Designing a minibinder against an HTH bat-type domain-containing protein

The target is an HTH bat-type domain-containing protein from Caldisphaera, and the sequence used may be just one domain of it. The site spans helices, strands and loops, with many hydrophobic side chains and some polar groups among them.

Target sequence: MIMLDLLVKSSCGLSRIAHDFDKEVLSFSVLPVEKSFNSIVAFVEVKEKGQEYNMKSWKKRYNDFASLNWDKISSNGILVRGIKEGHGIVKTIAKYDATLITPTIAGDGYERFLILIKSKKNLDDVVNEISRNNEIISFNYGEATAKSILYWTSKIILDLSGVNNREFEVLYKAYKYGYFSWPREINLEELSYKINMSQPTIIYHIRNTIYKILSNILPSS

Starting binder sequence: DDDDDVDKLEDLMQQFQSLLNEAKASADDDDEDEKDKKLFKLFQLFMQILDAFVNADFDDDELFKFAKILSALRSGFFILVIIIQSKRS

Predicted structure:
Amino acid sequence: MIMLDLLVKSSCGLSRIAHDFDKEVLSFSVLPVEKSFNSIVAFVEVKEKGQEYNMKSWKKRYNDFASLNWDKISSNGILVRGIKEGHGIVKTIAKYDATLITPTIAGDGYERFLILIKSKKNLDDVVNEISRNNEIISFNYGEATAKSILYWTSKIILDLSGVNNREFEVLYKAYKYGYFSWPREINLEELSYKINMSQPTIIYHIRNTIYKILSNILPSS
Amino acid sequence: DDDDDVDKLEDLMQQFQSLLNEAKASADDDDEDEKDKKLFKLFQLFMQILDAFVNADFDDDELFKFAKILSALRSGFFILVIIIQSKRS
Repeated sequence: MIMLDLLVKSSCGLSRIAHDFDKEVLSFSVLPVEKSFNSIVAFVEVKEKGQEYNMKSWKKRYNDFASLNWDKISSNGILVRGIKEGHGIVKTIAKYDATLITPTIAGDGYERFLILIKSKKNLDDVVNEISRNNEIISFNYGEATAKSILYWTSKIILDLSGVNNREFEVLYKAYKYGYFSWPREINLEELSYKINMSQPTIIYHIRNTIYKILSNILPSS
Repeated sequence: DDDDDVDKLEDLMQQFQSLLNEAKASADDDDEDEKDKKLFKLFQLFMQILDAFVNADFDDDELFKFAKILSALRSGFFILVIIIQSKRS
């Protein structure tokens, strides 16, 4: 089984939203529907007051959407639900019995897909079929294991959150040694010894890592 | 039989989904402490799911199935956190 990290050039509606809102758009549900359309659920961060009004003009600005409903869920965030014309990527994934690992990412001029594919033959067929109608900027693939799938999915979220590997490792080790269990299986002094890190540094990293992950998911205040 | 790890993962995923559904249903409640307790419990369950997923000895069909479920559970948890935090601001 193979994990594919696919980066394509894109001028689609989600990429235009990412341009207009000056932030990458995260799509948590992308499902093929009739013909060349996809059903999507996405989060759009609002950095500046009034950016959300771009959505009122969506029919002109994001004209590959057949429908777009949006809910302002905070001063800093919009939940978007829509039916959008695709460029055959999601359709090809479904054709070869592959799956998207969500979230998918749309940036200004590009889209990034994480795809789990059952075989190398299917990988070659998927890439070849996608390349017929899309400009592939780059792709990387490797054998999919539980660890590599977790790494690839965490890597996207960590990169967007600014969390480095050391910060995430501290959080994981604190969990693994039972720091978050009740009753607690390790105290902060013991954890400090186990991971060779001062108590204040451990607390700072844990709090900062959780904040960074949640802040990437949630709008900033 | 070494399917205990897969059974444990399925049980954890069911517990997480059940608590996620409960937390979504009560997201509009006034009790912020209770909502925070549910979020923390979801986070603890999610960390247990990650540990079980990484340590399980999957065949290819199992890995494909559980990777899809893990992705869906993470997306659902993310949306819940968004909903709760948006109502506090």

The binder has 89 residues and meets the target mainly through its third helix, with help from its second. All structures and binding effects described here are inferred by computation, not observed. Each variant is compared with the parent, the best design so far, and its replacements are carried forward only if it becomes the new parent.

What happens with L63M, in the binder's third helix?

Prediction: The modelled interface deteriorates. Leu63 rests against target Met1, Thr145, Ala146 and Ile149, whereas the methionine variant cannot be placed reliably. Both side chains are hydrophobic, so the compact, branched shape of leucine may be what suits this spot.

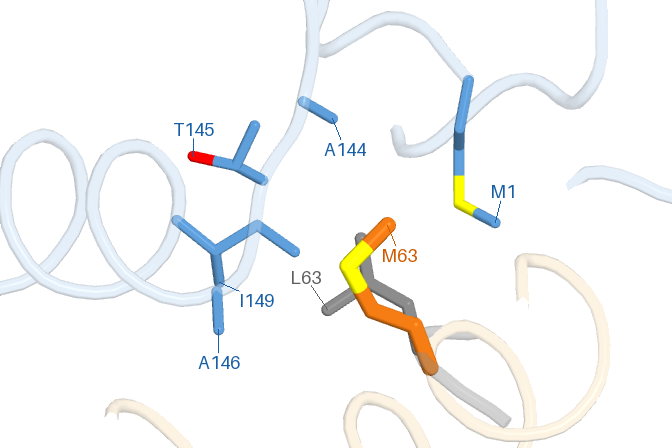
L63M is shown near target Met1, Thr145, Ala146 and Ile149, with the old side chain gray, the new one orange and target residues blue. These views use one predicted model apiece and draw its polar contacts as dashes; only those that persist from model to model count as bonds in the text.

How does F64W, one position along, fare?

Prediction: Predicted binding is reduced. Phe64 lies against target Met1, Ala98, Thr99, Leu116 and Lys118, a patch whose nonpolar atoms suit an aromatic ring. Tryptophan leaves the binding geometry uncertain, and its larger ring system may be a less comfortable match.

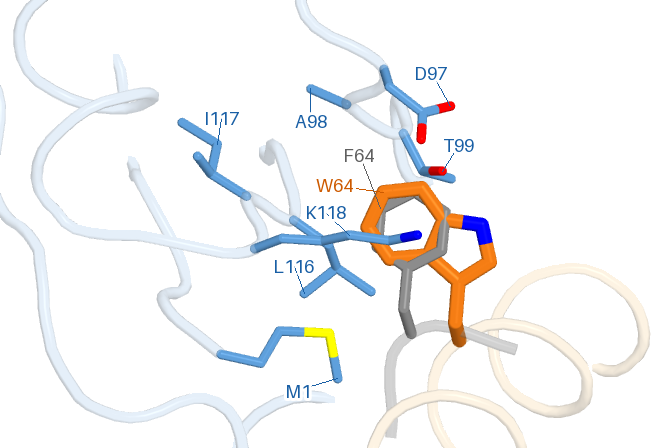
F64W is shown with target Met1, Ala98, Thr99, Leu116 and Lys118.

What follows from F53L + L63Y + R74Y + F78I?

Prediction: The modelled interface deteriorates sharply. In the parent, Phe53 and Leu63 cover target Ala146, Arg74 hydrogen-bonds to target Thr102 and Thr153, and Phe78 meets target Phe28 and Ile217. The variant has no dependable placement, and with anchors altered across the site, no single replacement can be blamed.

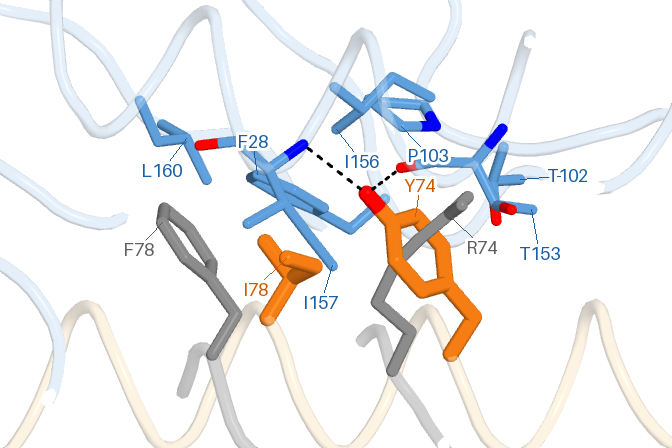
R74Y and F78I are shown near target Phe28, Thr102, Thr153 and Ile157.

What is the effect of F53L + D60E + L63T?

Prediction: Predicted binding is greatly reduced. The parent's Asp60 only grazes target Met1, but Phe53 and Leu63 both bear on the target helix around Ala146. Shrinking both, and making one polar, plausibly strips away hydrophobic cover, although the variant's position is too uncertain to confirm this.

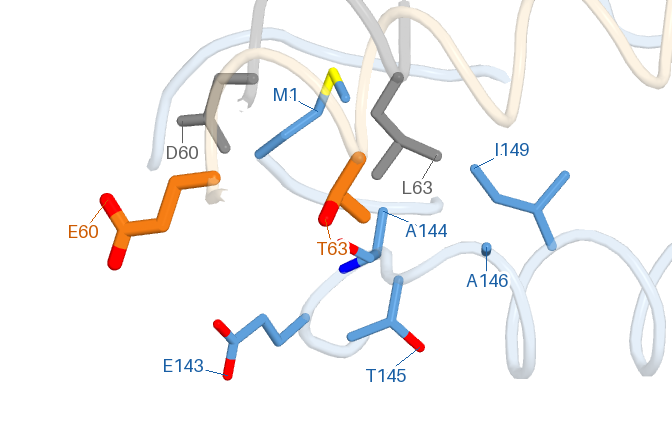
L63T and D60E are shown near target Met1, Ala146 and Ile149, with the variant laid onto the earlier design's pose.

What does V54G + S71N + R74Y + Q85M do?

Prediction: The modelled interface improves, and this variant becomes the parent. Tyr74 trades the arginine's hydrogen bonds for packing against target Pro103, Thr153, Ile156 and Ile157, a largely nonpolar surface that probably suits a ring. Asn71 hydrogen-bonds to the backbone of target Leu100 and lies against Ile101 and Thr102, while the bonds from binder positions 71 and 75 to Thr102 disappear.

Gly54 only brushes target Leu150, where valine had packed, and Met85 has no lasting contact, where glutamine had grazed target Leu218. The changes at 71 and 74 are the likeliest contributors, but this variant cannot separate them.

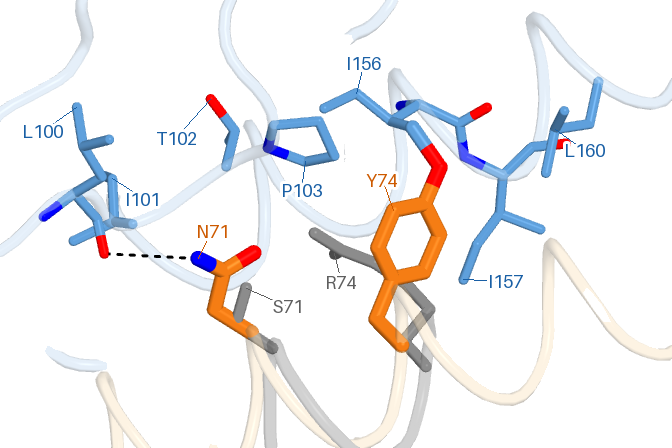
R74Y and S71N are shown with target Leu100, Ile101, Thr102, Pro103 and Ile157.

How does the new parent respond to F64V + L70F + I79R?

Prediction: Predicted binding is much reduced, and no reliable arrangement emerges. Valine removes the ring that covered target Leu116 and its neighbours. Phenylalanine adds bulk where Leu70 just reached target Thr153, and arginine brings a charge where Ile79 lay on target Phe28. Any of these could be costly.

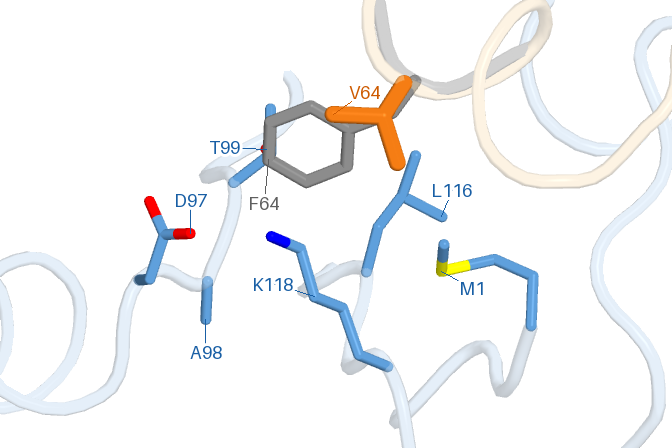
F64V is shown near target Met1, Thr99, Leu116 and Lys118.

What about L70A by itself?

Prediction: The modelled interface deteriorates. The leucine's faint contact with target Thr153 is lost, although binder Asn71 and Ser75 gain hydrogen bonds to target Thr102. The contacts do not readily explain the decline; Leu70 may support the binder's own helix packing.

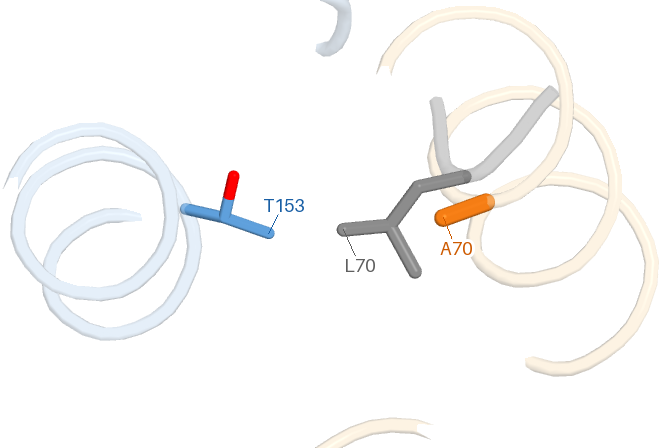
L70A is shown beside target Thr153.

Where does F46L + D60S + F64W + F78M lead?

Prediction: Predicted binding is reduced. Leu46 loses the phenylalanine's contact with target Ile157, and Ser60 loosens the contact with target Met1. Met78 keeps target Phe28 but exchanges target Phe43 for Leu160, and binder Phe53 gains target Leu150. Trp64 reaches the same residues as Phe64, so tryptophan can be accommodated here. Thinner packing elsewhere may contribute to the loss.

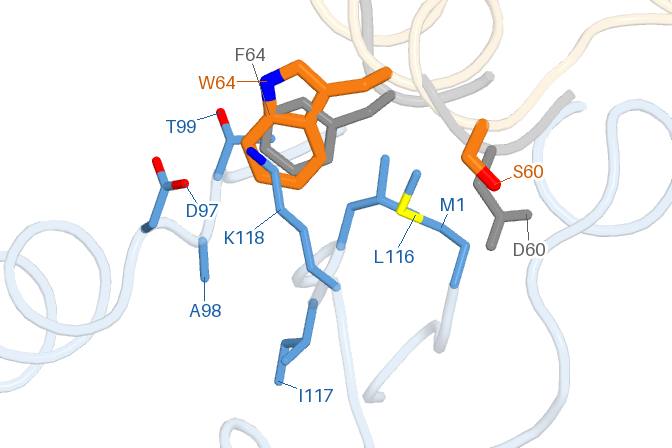
F64W and D60S are shown with target Met1, Asp97, Thr99, Leu116 and Lys118.

What comes of F43P, in the binder's second helix?

Prediction: The modelled interface deteriorates. Neither the phenylalanine nor the proline holds a consistent contact with the target, so the cause is probably indirect. Proline lacks the backbone NH needed for helical hydrogen bonding and may distort this helix.

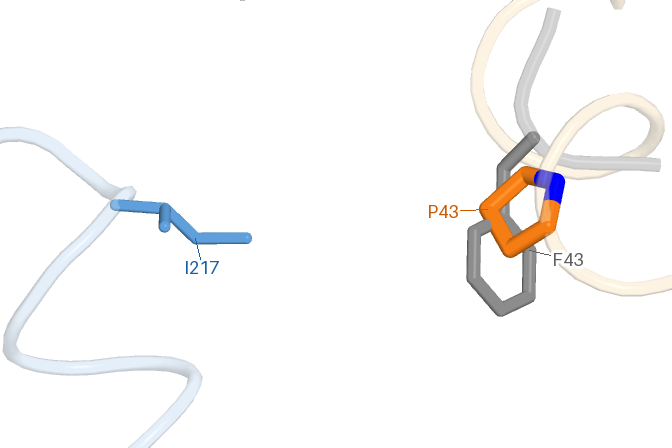
F43P is shown near target Ile217.

How does D36M + Y74D + S75M + K87M compare with the parent?

Prediction: Predicted binding is greatly reduced, and the binder shifts on the target. Asp74 merely skims target Thr102 and Thr153, giving up the tyrosine's packing on Pro103, Ile156 and Ile157. Met75 adds target Ser29 to the Phe28 contact, Met36 newly reaches target Leu218 and Pro219, and Met87 loses the lysine's light touch on target Ile73. A carboxylate facing a nonpolar patch is a plausible cause, though it is not tested alone.

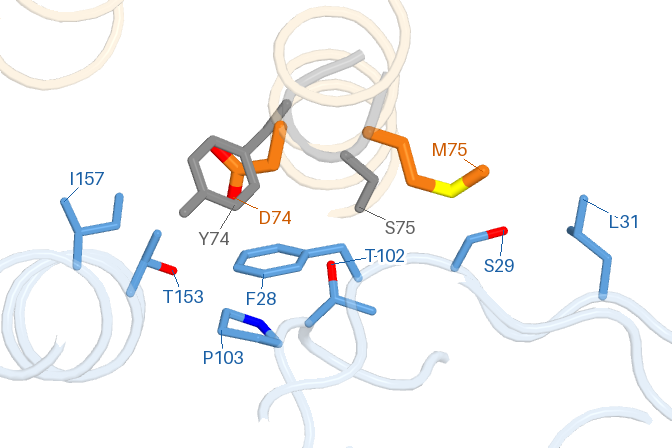
Y74D and S75M are shown with target Phe28, Ser29, Pro103, Thr153 and Ile157.

What happens with I82L + I83S + S89H, toward the binder's C-terminus?

Prediction: The modelled interface improves, making this the new parent. Leu82 retains the isoleucine's contacts with target Phe43 and Ile73 and also reaches Phe28 and Leu79. Ser83 hydrogen-bonds to target Arg81, where isoleucine had no regular partner. His89 lies along target Lys72, Ile73 and Ser74, whereas serine only grazed Ser74. Each engages the target's strands more fully, so the gain may be shared.

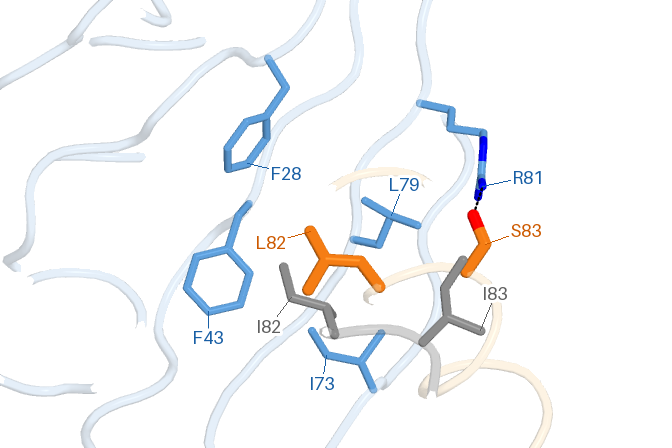
I82L and I83S are shown with target Phe28, Phe43, Ile73, Leu79 and Arg81.

What does S75G do in the middle of the third helix?

Prediction: Predicted binding is sharply reduced. In this parent, Ser75 sits against target Phe28 and hydrogen-bonds to its backbone, while glycine hardly reaches it. Losing that close fit probably matters, and glycine's flexibility may also weaken the helix.

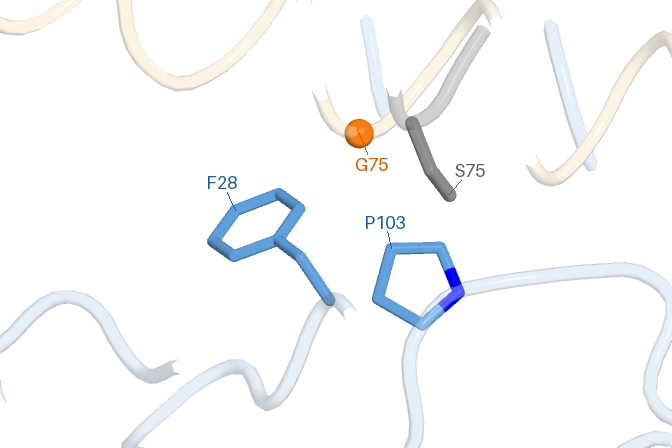
S75G is shown near target Phe28 and Pro103.

And what of L70I?

Prediction: The modelled interface deteriorates. As with alanine, the faint contact with target Thr153 disappears, which seems too little to explain the result. Isoleucine is the same size as leucine but branches nearer the backbone, suggesting that shape matters here, perhaps within the binder itself.

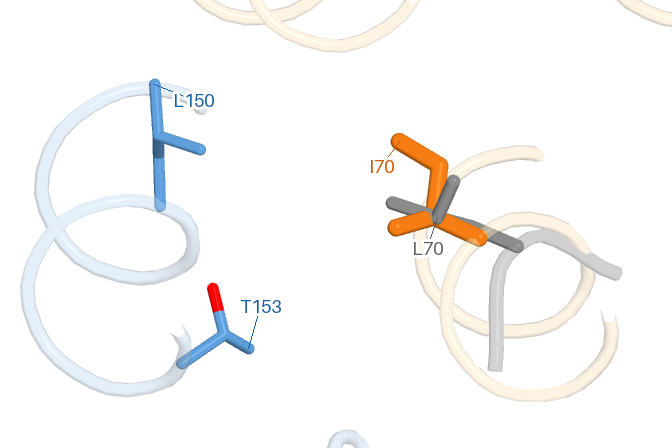
L70I is shown near target Leu150 and Thr153.

What results from F43M + F58L + I79L?

Prediction: Predicted binding is reduced. Binder Phe43 now packs against target Ile217, and methionine meets Ile210 instead. Leu58 gives up the phenylalanine's contact with target Ala146. Binder Leu79 keeps target Phe28 and Val41, but the bond from binder Ser83 to target Arg81 is lost. Either missing ring or the missing bond could be responsible.

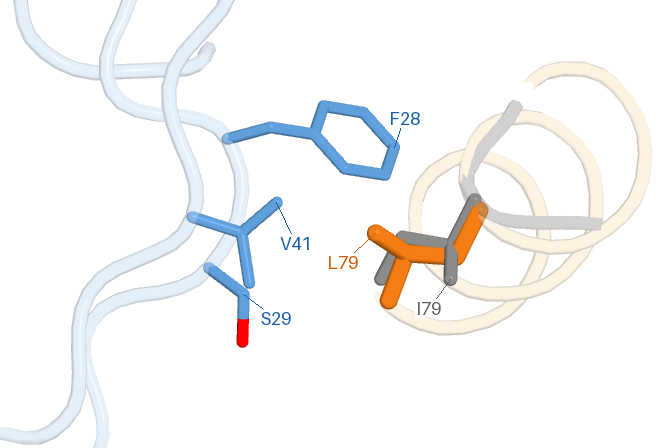
I79L is shown with target Phe28, Ser29 and Val41, with the old binder laid onto the new pose.

What is the effect of N71S, which restores the starting residue?

Prediction: The modelled interface deteriorates greatly. Ser71 and binder Ser75 form hydrogen bonds with target Thr102, but the asparagine's bond to the backbone of target Leu100 is gone. Binder Leu50 and Ala67 also lose their packing on target Leu150 and Ile149, respectively. The longer amide side chain may seat the helix more favorably, so additional hydrogen bonds need not mean a better fit.

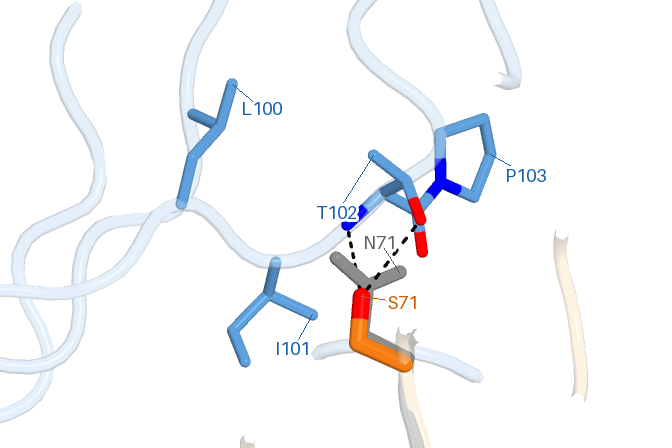
N71S is shown with target Leu100, Ile101, Thr102 and Pro103.

How does S86A, near the end of the third helix, fare?

Prediction: Predicted binding is improved, and the variant becomes the parent. Ser86 packed against target Ile73, whereas alanine lightly touches target Asp71, Lys72, Ile73 and Leu79. The contacts offer no clear explanation. Alanine favors helices and may spare the cost of burying an unpaired hydroxyl.

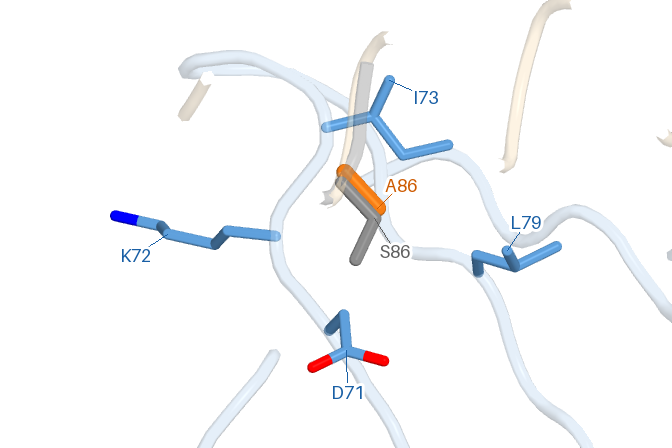
S86A is shown with target Asp71, Lys72, Ile73 and Leu79.

What follows from D60M + S75Y + F78L + A86E?

Prediction: The modelled interface deteriorates severely, with no trustworthy placement. In the parent, Asp60 meets target Met1, Ser75 fits against target Phe28, and Phe78 spans target Phe28, Ile157 and Leu160. Tyrosine may crowd position 75, leucine offers less surface at 78, and glutamate puts a charge near target Asp71. Their separate effects are unknown.

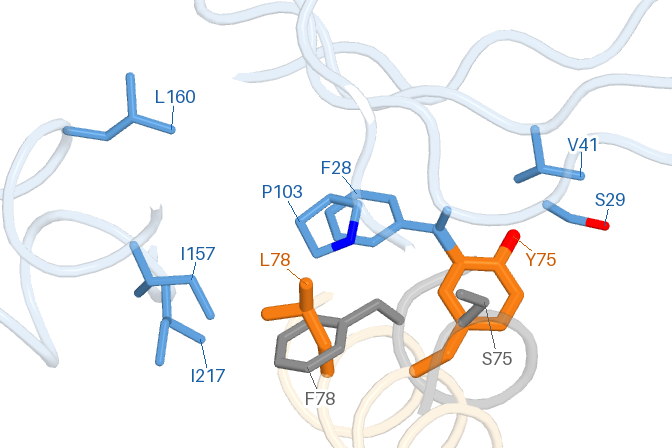
S75Y and F78L are shown near target Phe28, Ser29, Ile157 and Leu160.

What does F64V + K68F + N71E + A86L do?

Prediction: Predicted binding is greatly reduced, and the binder's position is again uncertain. Valine removes the ring beside target Leu116, phenylalanine replaces the lysine lying on target Thr99, and leucine adds bulk near target Ile73. Glutamate at 71 would ordinarily be unable to donate the hydrogen bond that asparagine makes with the backbone of target Leu100. Several causes are therefore plausible.

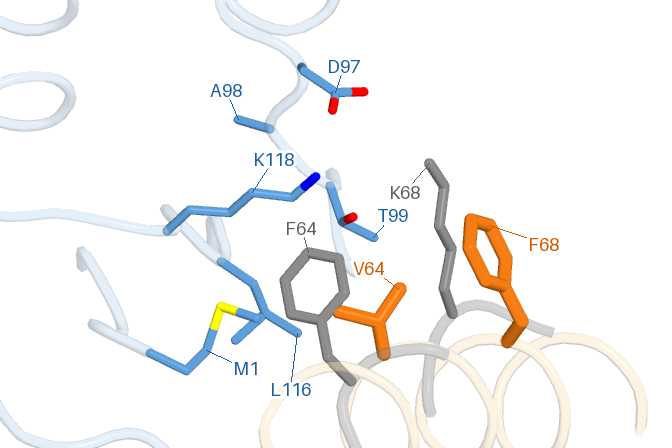
F64V and K68F are shown near target Met1, Thr99, Leu116 and Lys118.

The best design overall carries V54G + S71N + R74Y + I82L + I83S + Q85M + S86A + S89H. Its predicted binding is greatly improved over the start, and its interface is modelled with confidence.

Final binder sequence: DDDDDVDKLEDLMQQFQSLLNEAKASADDDDEDEKDKKLFKLFQLFMQILDAFGNADFDDDELFKFAKILNALYSGFFILVLSIMAKRH

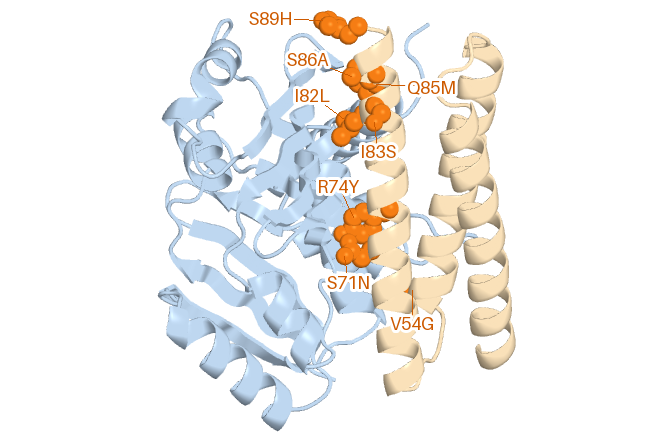
The whole final complex is shown with the target pale blue, the binder pale orange and the side chains that differ from the start as orange spheres.

The predictions favor a long hydrophobic face with a few well-placed polar groups. At one end, binder Leu63 covers target Met1, Ala146 and Ile149, and Phe64 covers the patch around target Leu116. Even similar side chains do less well at these two positions. Binder Phe53 and Phe58 add aromatic packing on target Ala146.

In the middle, the models prefer Asn71 for its bond to the backbone of target Leu100, and a small serine at 75 against target Phe28. Binder Tyr74 on target Pro103 and Phe78 across target Phe28, Ile157 and Leu160 supply aromatic cover, though both were varied only in combinations. At the far end, the favored set is Leu82 among the target's hydrophobic strand residues, Ser83 paired with target Arg81, a small alanine at 86 and His89 along target Lys72 to Ser74.

The predictions argue against proline at binder position 43, glycine at 75, serine at 71, and alanine or isoleucine in place of Leu70, despite its slight contact with the target. More tentatively, they discourage shrinking the aromatic anchors, placing acidic or basic residues against nonpolar patches, and gaining hydrogen bonds at the expense of packing.